# Nanobody mutations at the interface with ribosomal protein uL23

The target is large ribosomal subunit protein uL23 from Planctomycetota.

Target sequence: MEPTHVIKMPIVTEKVTAAGDSNQYAFHVDQRATKTDVKKAVEAIYGVKVVDVRTQVRRERDRTYKHGKVQGKTWKRAMVRVAAGQKIELF

Starting nanobody, numbered sequentially along the chain: EVQLVESGGGLVKPGGSLRLSCAASGFISSLNLEAWFRQAPGKEREFVSAIVKRGFTFYVDSVKGRFTISRDNAKNSLYLQMNSLRAEDTAVYYCAAAKGIMLYERYFAYWGQGTLVTVSS

Predicted complex (target, then binder):
């Protein structure tokens, strides 16, 4: 799967990692993307070595303020850990 | 610093095409991300397209297949080829650049002044 089809949008997460590890990054990814697809795409796009990928499918809650106006959407999120000594420039 | 100047906006009929240009000057070697945003009258500025330093491109869904972002490194110029234009593409288009990879508007440090694109019969 092409890297730019895998990575839909890089996202900022201000989430502090539970282990204090600052080498983790979040991305919205294609729902069909495997962990291997994400690893290859991140390495190609950003020029880093990926040592771990976790994926999570999330469904946004339906919102009821105008009946039927806002439906929850399904997103796949990948958390990517980069090799020690490397980083992705966030800012 | 980095200076960005857009050009190529104008009036075009639905279904038509335009090519926007953005000339960059100054200390540009530290940039990792260049992008186009747009702002329709009365609306918030929205992401359109971006290109990263390594050449990979991103598009908002509404323009995929119609718009093409590209970069000419020799001229330090960013382009947006806009095809199959629609009335809803009417907006001021802004060139933007960032040192990082985040596509959110608030992380872009450098902005042009904008070029108006009007799509009307």
């Amino acid at each position: 799967m092409e890297p730019t089809h895998v990575i839909k949008m890089p996202i900022v997460t201000e989430k502090v990692t539970a282990a204090g590890d600052s080498n983790q990054y979040a991305f919205h990814v294609d729902q069909r993307a495997t962990k291997t697809d994400v690893k290859k795409a991140v390495e190609a796009i950003y020029g880093v070595k990926v040592v771990d990928v976790r994926t999570q499918v999330r469904r946004e809650r339906d919102r009821t303020y105008k009946h039927g106006k806002v439906q929850g959407k399904t997103w796949k999120r990948a958390m990517v850990r980069v090799a020690a000594g490397q980083k992705i420039e966030l800012f | 610093e980095v200076q960005l100047v857009e050009s190529g906006g104008g009036l075009v009929k639905p279904g038509g095409s335009l090519r926007l240009s953005c000339a960059a000057s100054g200390f540009i070697s530290s940039l990792n991300l260049e992008a186009w945003f747009r702002q329709a009258p009365g609306k918030e500025r929205e992401f359109v397209s971006a290109i990263v330093k390594r050449g990979f491109t991103f598009y908002v869904d509404s323009v995929k297949g119609r718009f093409t972002i590209s970069r000419d490194n020799a001229k330090n110029s960013l382009y947006l080829q806009m095809n199959s234009l629609r009335a809803e593409d009417t907006a001021v288009y802004y060139c933007a650049a960032a040192k990082g990879i985040m596509l959110y508007e608030r992380y872009f440090a450098y902005w042009g002044q904008g070029t108006l694109v009007t799509v009307s019969s």

All structures and binding outcomes here are computational predictions, and none comes from an assay.

## CDR3 and the two ends of the target chain

Binder Met102 rests on target Ile11, Val12 and Leu90, and binder Tyr107 on target Val12 and Phe91. Would Met102→Phe with Tyr107→Val leave binding unaffected?

Result: No, predicted binding drops sharply, and no reliable complex emerges. Neither mutation can be singled out, and the starting nanobody remains the parent sequence.

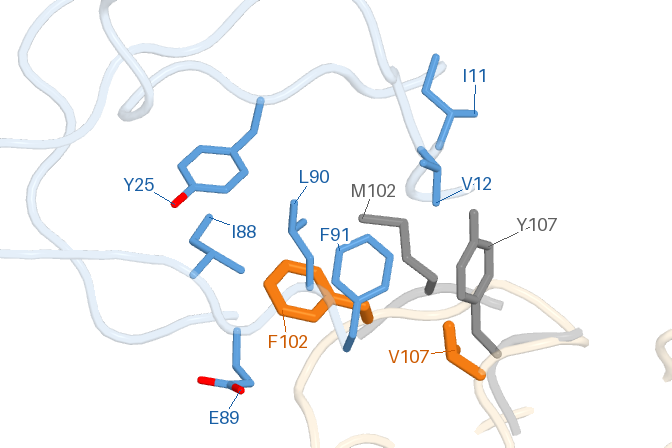
Met102→Phe and Tyr107→Val overlaid on the parent's pose, with old side chains gray, new ones orange and target residues, including Val12 and Phe91, blue. The close-ups each come from a single predicted structure, whose polar contacts are dashed; the description keeps to bonds found in a majority of the models.

Binder Gly100 only grazes target Glu89, Leu90 and Phe91. What happens to binding in the Gly100→Lys mutant?

Result: It is predicted to fall steeply, with no dependable placement on the target. A long side chain may not fit here.

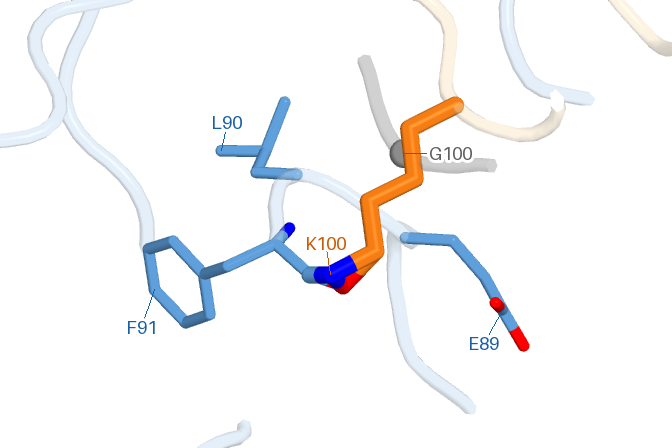
Gly100→Lys beside target Glu89, Leu90 and Phe91.

Binder Ile101 lies against target Pro10, Tyr46, Ile88 and Leu90, and shares a backbone hydrogen bond with Glu89. Is binding tighter, looser or the same with Ile101→His?

Result: Tighter, as modelled, so this mutant becomes the parent sequence. Histidine packs only against target Tyr46, but adds a hydrogen bond to the Glu89 backbone and pairs its main chain with both Glu89 and Leu90. These bonds may outweigh the lost packing.

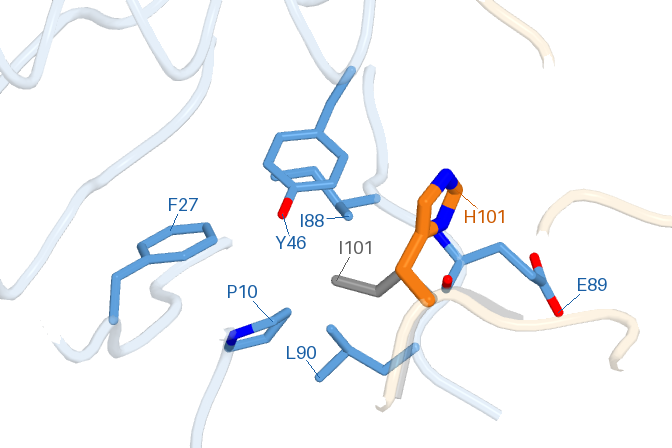
Ile101→His among target Pro10, Tyr46, Glu89 and Leu90.

Binder Leu103 now just brushes target Lys8 and Met9. Is Leu103→Met favourable or unfavourable?

Result: Favourable for predicted binding, and Met103 joins the parent sequence. It settles against target Met9, perhaps because an unbranched, flexible chain reaches that surface more easily.

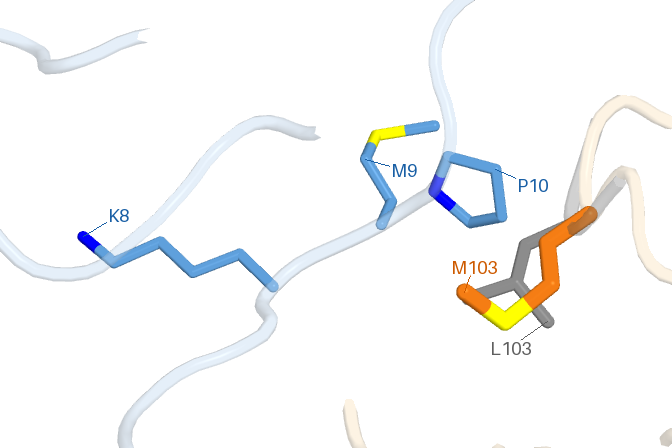
Leu103→Met near target Lys8, Met9 and Pro10.

## CDR2 at the end of a target helix

Binder Arg54 hydrogen-bonds to the backbone of target Ala44 and lies along Tyr46 and Gly47. After Arg54→Thr, how well does the nanobody bind?

Result: Much less well, by prediction. Threonine instead touches target Ile45 and bonds to its backbone, while binder Met102 loses target Ile11. The short side chain probably cannot span the helix end as arginine does.

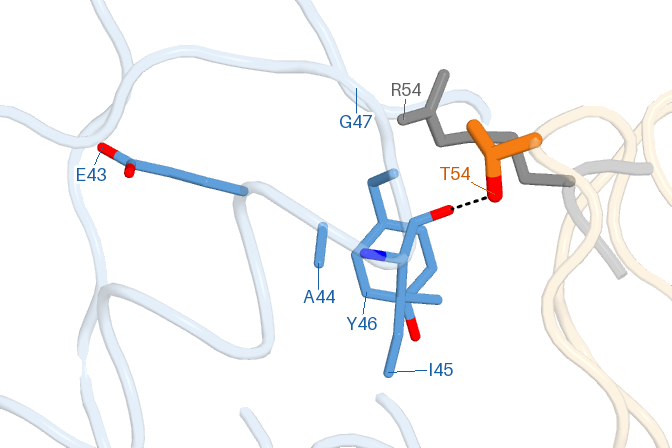
Arg54→Thr beside target Glu43 through Gly47.

## CDR3 around target Val12 and Phe91

Binder Tyr107 leans on target Phe91. Which label fits Tyr107→Val alone: beneficial, detrimental or neutral?

Result: Strongly detrimental in the prediction, which finds no convincing bound arrangement. Valine likely lacks the reach and flat face to meet target Phe91. This mutation could explain the first mutant's drop by itself.

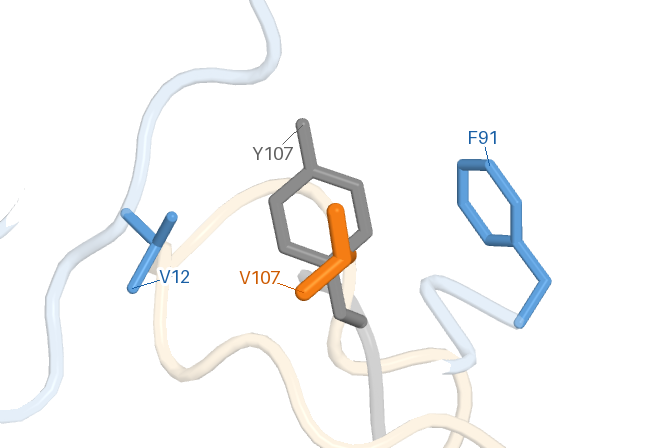
Tyr107→Val near target Val12 and Phe91.

Binder Ile28, in CDR1, has no lasting target contact. Binder Met102 now touches target Pro10, Ile11, Val12, Leu90 and Phe91, and pairs backbones with Leu90. Would Ile28→Thr with Met102→Asn leave binding unaffected?

Result: No, computed binding drops greatly. Thr28 makes no steady contact either, and Asn102 only hydrogen-bonds to the backbone of target Val12. Binder His101 loses its bond to target Leu90 but gains target Ile11 and Ile88, and binder Phe58 gains target Pro10. Lost methionine packing is a plausible cause, though the pair does not isolate it.

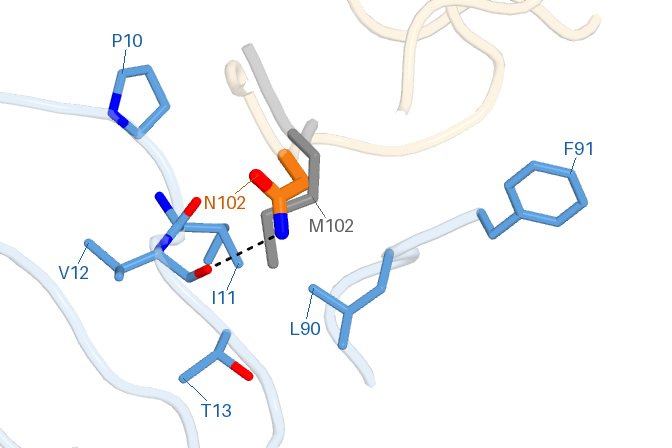
Met102→Asn among target Pro10 through Thr13, Leu90 and Phe91.

Binder Gly100 skims target Glu89 through Phe91, while binder Tyr104 touches target Met9. What happens with Gly100→Lys plus Tyr104→Phe?

Result: Binding is expected to fall heavily, and the docking is uncertain. Lys100 alone already does this, so little can be said about Phe104.

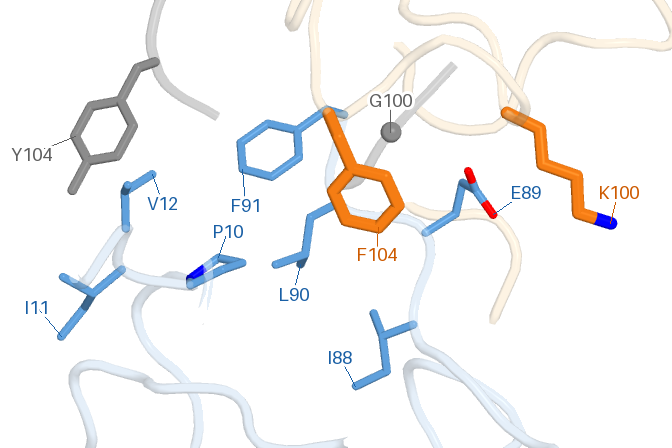
Gly100→Lys and Tyr104→Phe overlaid on the parent's pose, near target Pro10 through Val12 and Ile88 through Phe91.

## CDR2 around target Ile45

Binder Arg54 engages target Ala44, Tyr46 and Gly47, and binder Phe58 covers target Thr4 and Ile45. What is the verdict on Arg54→Asn with Phe58→Leu: tighter, looser or the same?

Result: Far looser, as computed, with no trustworthy complex. Both side chains shrink and may fall short of the helix, but their effects cannot be separated.

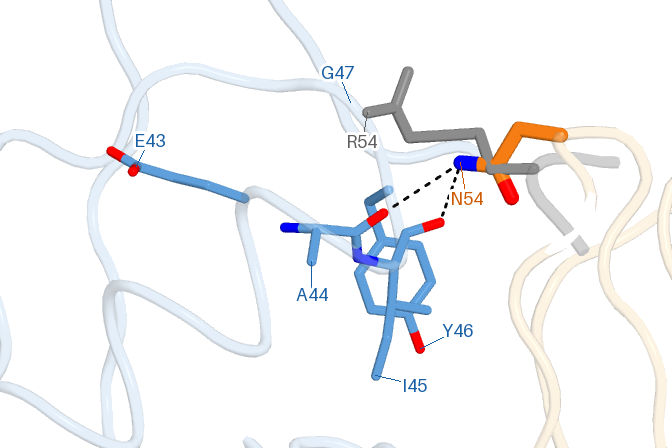
Arg54→Asn beside target Glu43 through Gly47.

## CDR3 against target Leu90 and Phe91

Binder Met102 bridges target Pro10 through Val12 and Leu90 and Phe91, while binder Tyr107 also meets target Phe91. Is Met102→Gly with Tyr107→Trp favourable or unfavourable?

Result: Highly unfavourable by prediction, leaving the binding mode unresolved. Glycine removes a nonpolar side chain and tryptophan adds bulk, and either could be responsible.

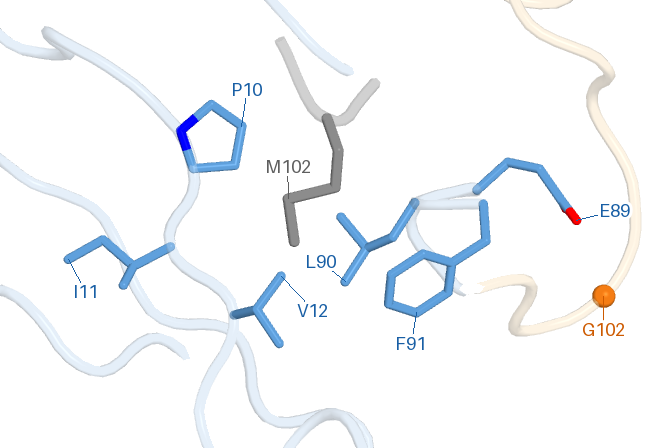
Met102→Gly overlaid on the parent's pose, near target Ile11, Val12, Leu90 and Phe91.

Binder Tyr107 has target Phe91 as its packing partner. After Tyr107→Ile, how well does the nanobody bind?

Result: Far less well, the prediction suggests, and no clear pose is found. With valine also faring poorly, nonpolar character alone seems unable to replace the tyrosine ring.

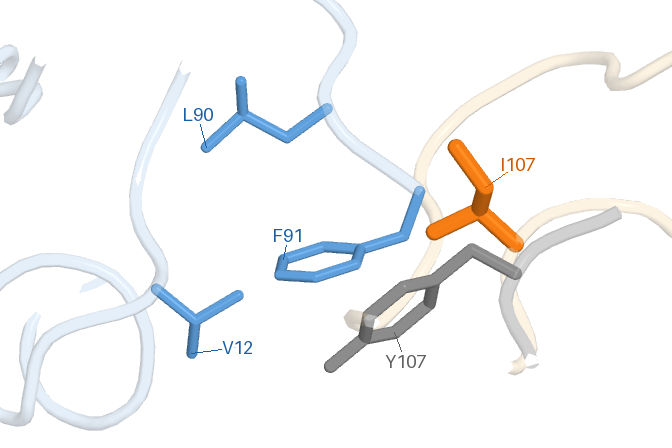
Tyr107→Ile overlaid on the parent's pose, near target Val12, Leu90 and Phe91.

Binder Met102 sits in the nonpolar patch that includes target Val12 and Leu90. Is Met102→Asn alone beneficial, detrimental or neutral?

Result: Detrimental to predicted binding. Asn102 touches only target Val12, and binder His101 loses its backbone bond to target Leu90. A short polar amide probably suits this patch poorly. The contacts do not explain why the drop is larger alongside Ile28→Thr.

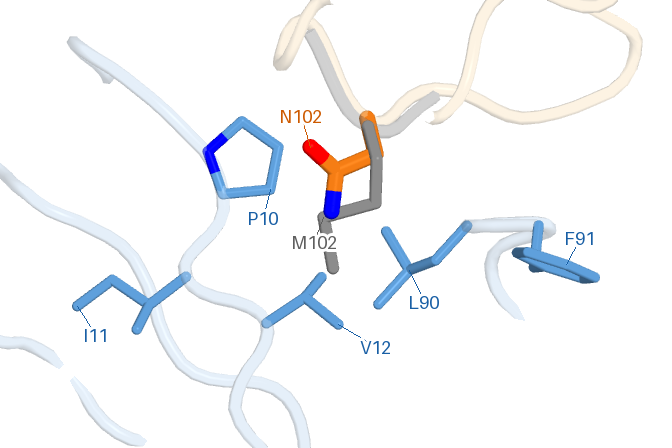
Met102→Asn among target Pro10, Ile11, Val12, Leu90 and Phe91.

## Both loops, from the target's helices to its tail

Binder Phe56 nestles among target Pro3, Thr4, Ala44 and Ile45. Would Phe56→Tyr leave binding unaffected?

Result: Yes, predicted binding is essentially unchanged, and the parent sequence keeps Phe56. Tyrosine makes the same contacts, suggesting that the ring does the work.

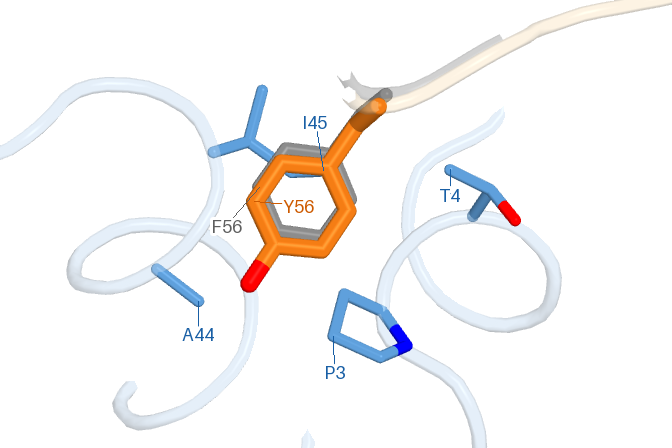
Phe56→Tyr among target Pro3, Thr4, Ala44 and Ile45.

Binder Phe58 contacts target Thr4 and Ile45, and binder Tyr104 contacts target Met9. What happens with Phe58→Tyr plus Tyr104→Phe?

Result: Modelled binding goes down sharply, and the nanobody cannot be placed reliably. One ring gains a hydroxyl and the other loses one, but which matters is unclear.

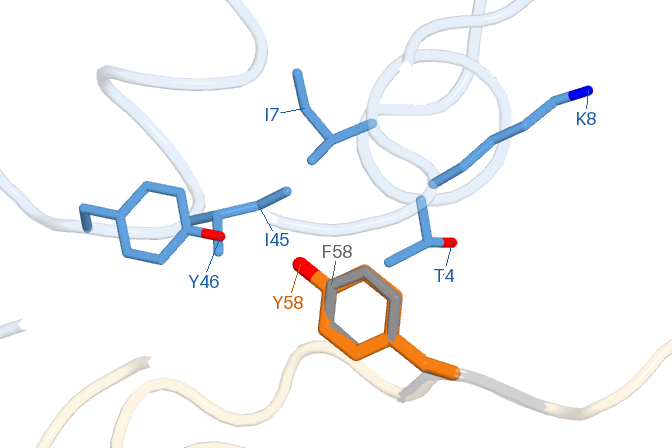
Phe58→Tyr overlaid on the parent's pose, near target Thr4, Ile7 and Ile45.

Binder His101 touches target Tyr46 and bonds to the Glu89 and Leu90 backbones, while binder Tyr104 rests on target Met9. Does His101→Ile with Tyr104→Lys give tighter, looser or the same binding?

Result: Tighter, as predicted, and both mutations enter the parent sequence. Ile101 packs against target Pro10, Tyr46, Ile88 and Leu90 while keeping both main-chain pairings, and Lys104 still touches target Met9. Combining broad packing with the Leu90 bond, absent at the start, may help. However, histidine beats isoleucine in the starting background, so the gain could also come from Lys104.

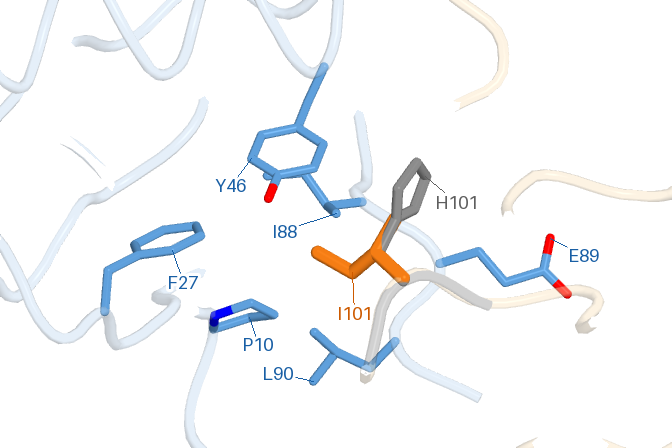
His101→Ile among target Pro10, Tyr46, Ile88 and Leu90.

Binder Phe56 still spans target Pro3, Thr4, Ala44 and Ile45. Is Phe56→Ser favourable or unfavourable?

Result: Very unfavourable for computed binding, with no well-defined complex. Small, polar serine presumably cannot cover the surface that phenylalanine and tyrosine do.

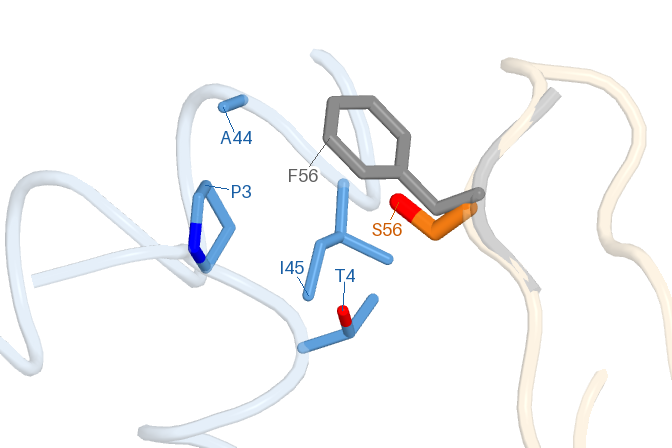
Phe56→Ser overlaid on the parent's pose, near target Pro3, Thr4, Ala44 and Ile45.

Binder Gly100 makes only glancing contact with target Glu89, Leu90 and Phe91. After Gly100→Ser, how well does the nanobody bind?

Result: It is expected to bind much less well, and its position is uncertain. Since both serine and lysine fare badly, the loop may need glycine's tiny size or unusual backbone angles.

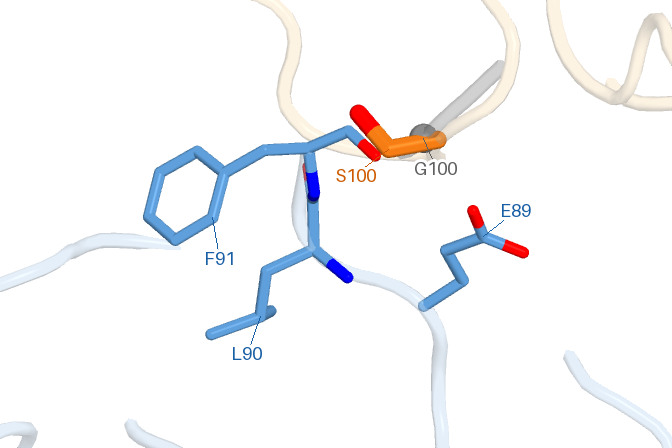
Gly100→Ser overlaid on the parent's pose, beside target Glu89, Leu90 and Phe91.

## The whole interface

The best design carries Leu103→Met and Tyr104→Lys, with position 101 back at isoleucine. Its predicted binding is far better than the starting nanobody's, and its interface is modelled with moderate confidence.

Final sequence: EVQLVESGGGLVKPGGSLRLSCAASGFISSLNLEAWFRQAPGKEREFVSAIVKRGFTFYVDSVKGRFTISRDNAKNSLYLQMNSLRAEDTAVYYCAAAKGIMMKERYFAYWGQGTLVTVSS

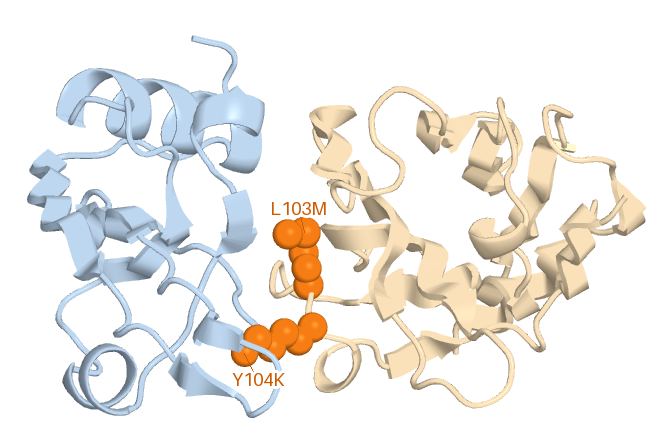
The final complex, with the target pale blue, the binder pale orange and side chains that differ from the start as orange spheres.

What does this target want from a binder? The predictions favour a CDR3 that pairs its backbone with target Glu89 and Leu90 and covers the neighbouring nonpolar surface. On the binder, that means isoleucine or histidine at 101, depending on context, a long nonpolar methionine at 102, and tyrosine at 107 against target Phe91. Flexible binder Met103 suits target Met9, as Lys104 may, though it is never tested alone.

In CDR2, the predictions favour long Arg54 reaching the backbone of target Ala44, an aromatic ring at 56, and keeping Phe58, whose replacements appear only in double mutants. They argue against adding a side chain at binder position 100, placing short polar residues at 54, 56 or 102, or using valine or isoleucine at 107.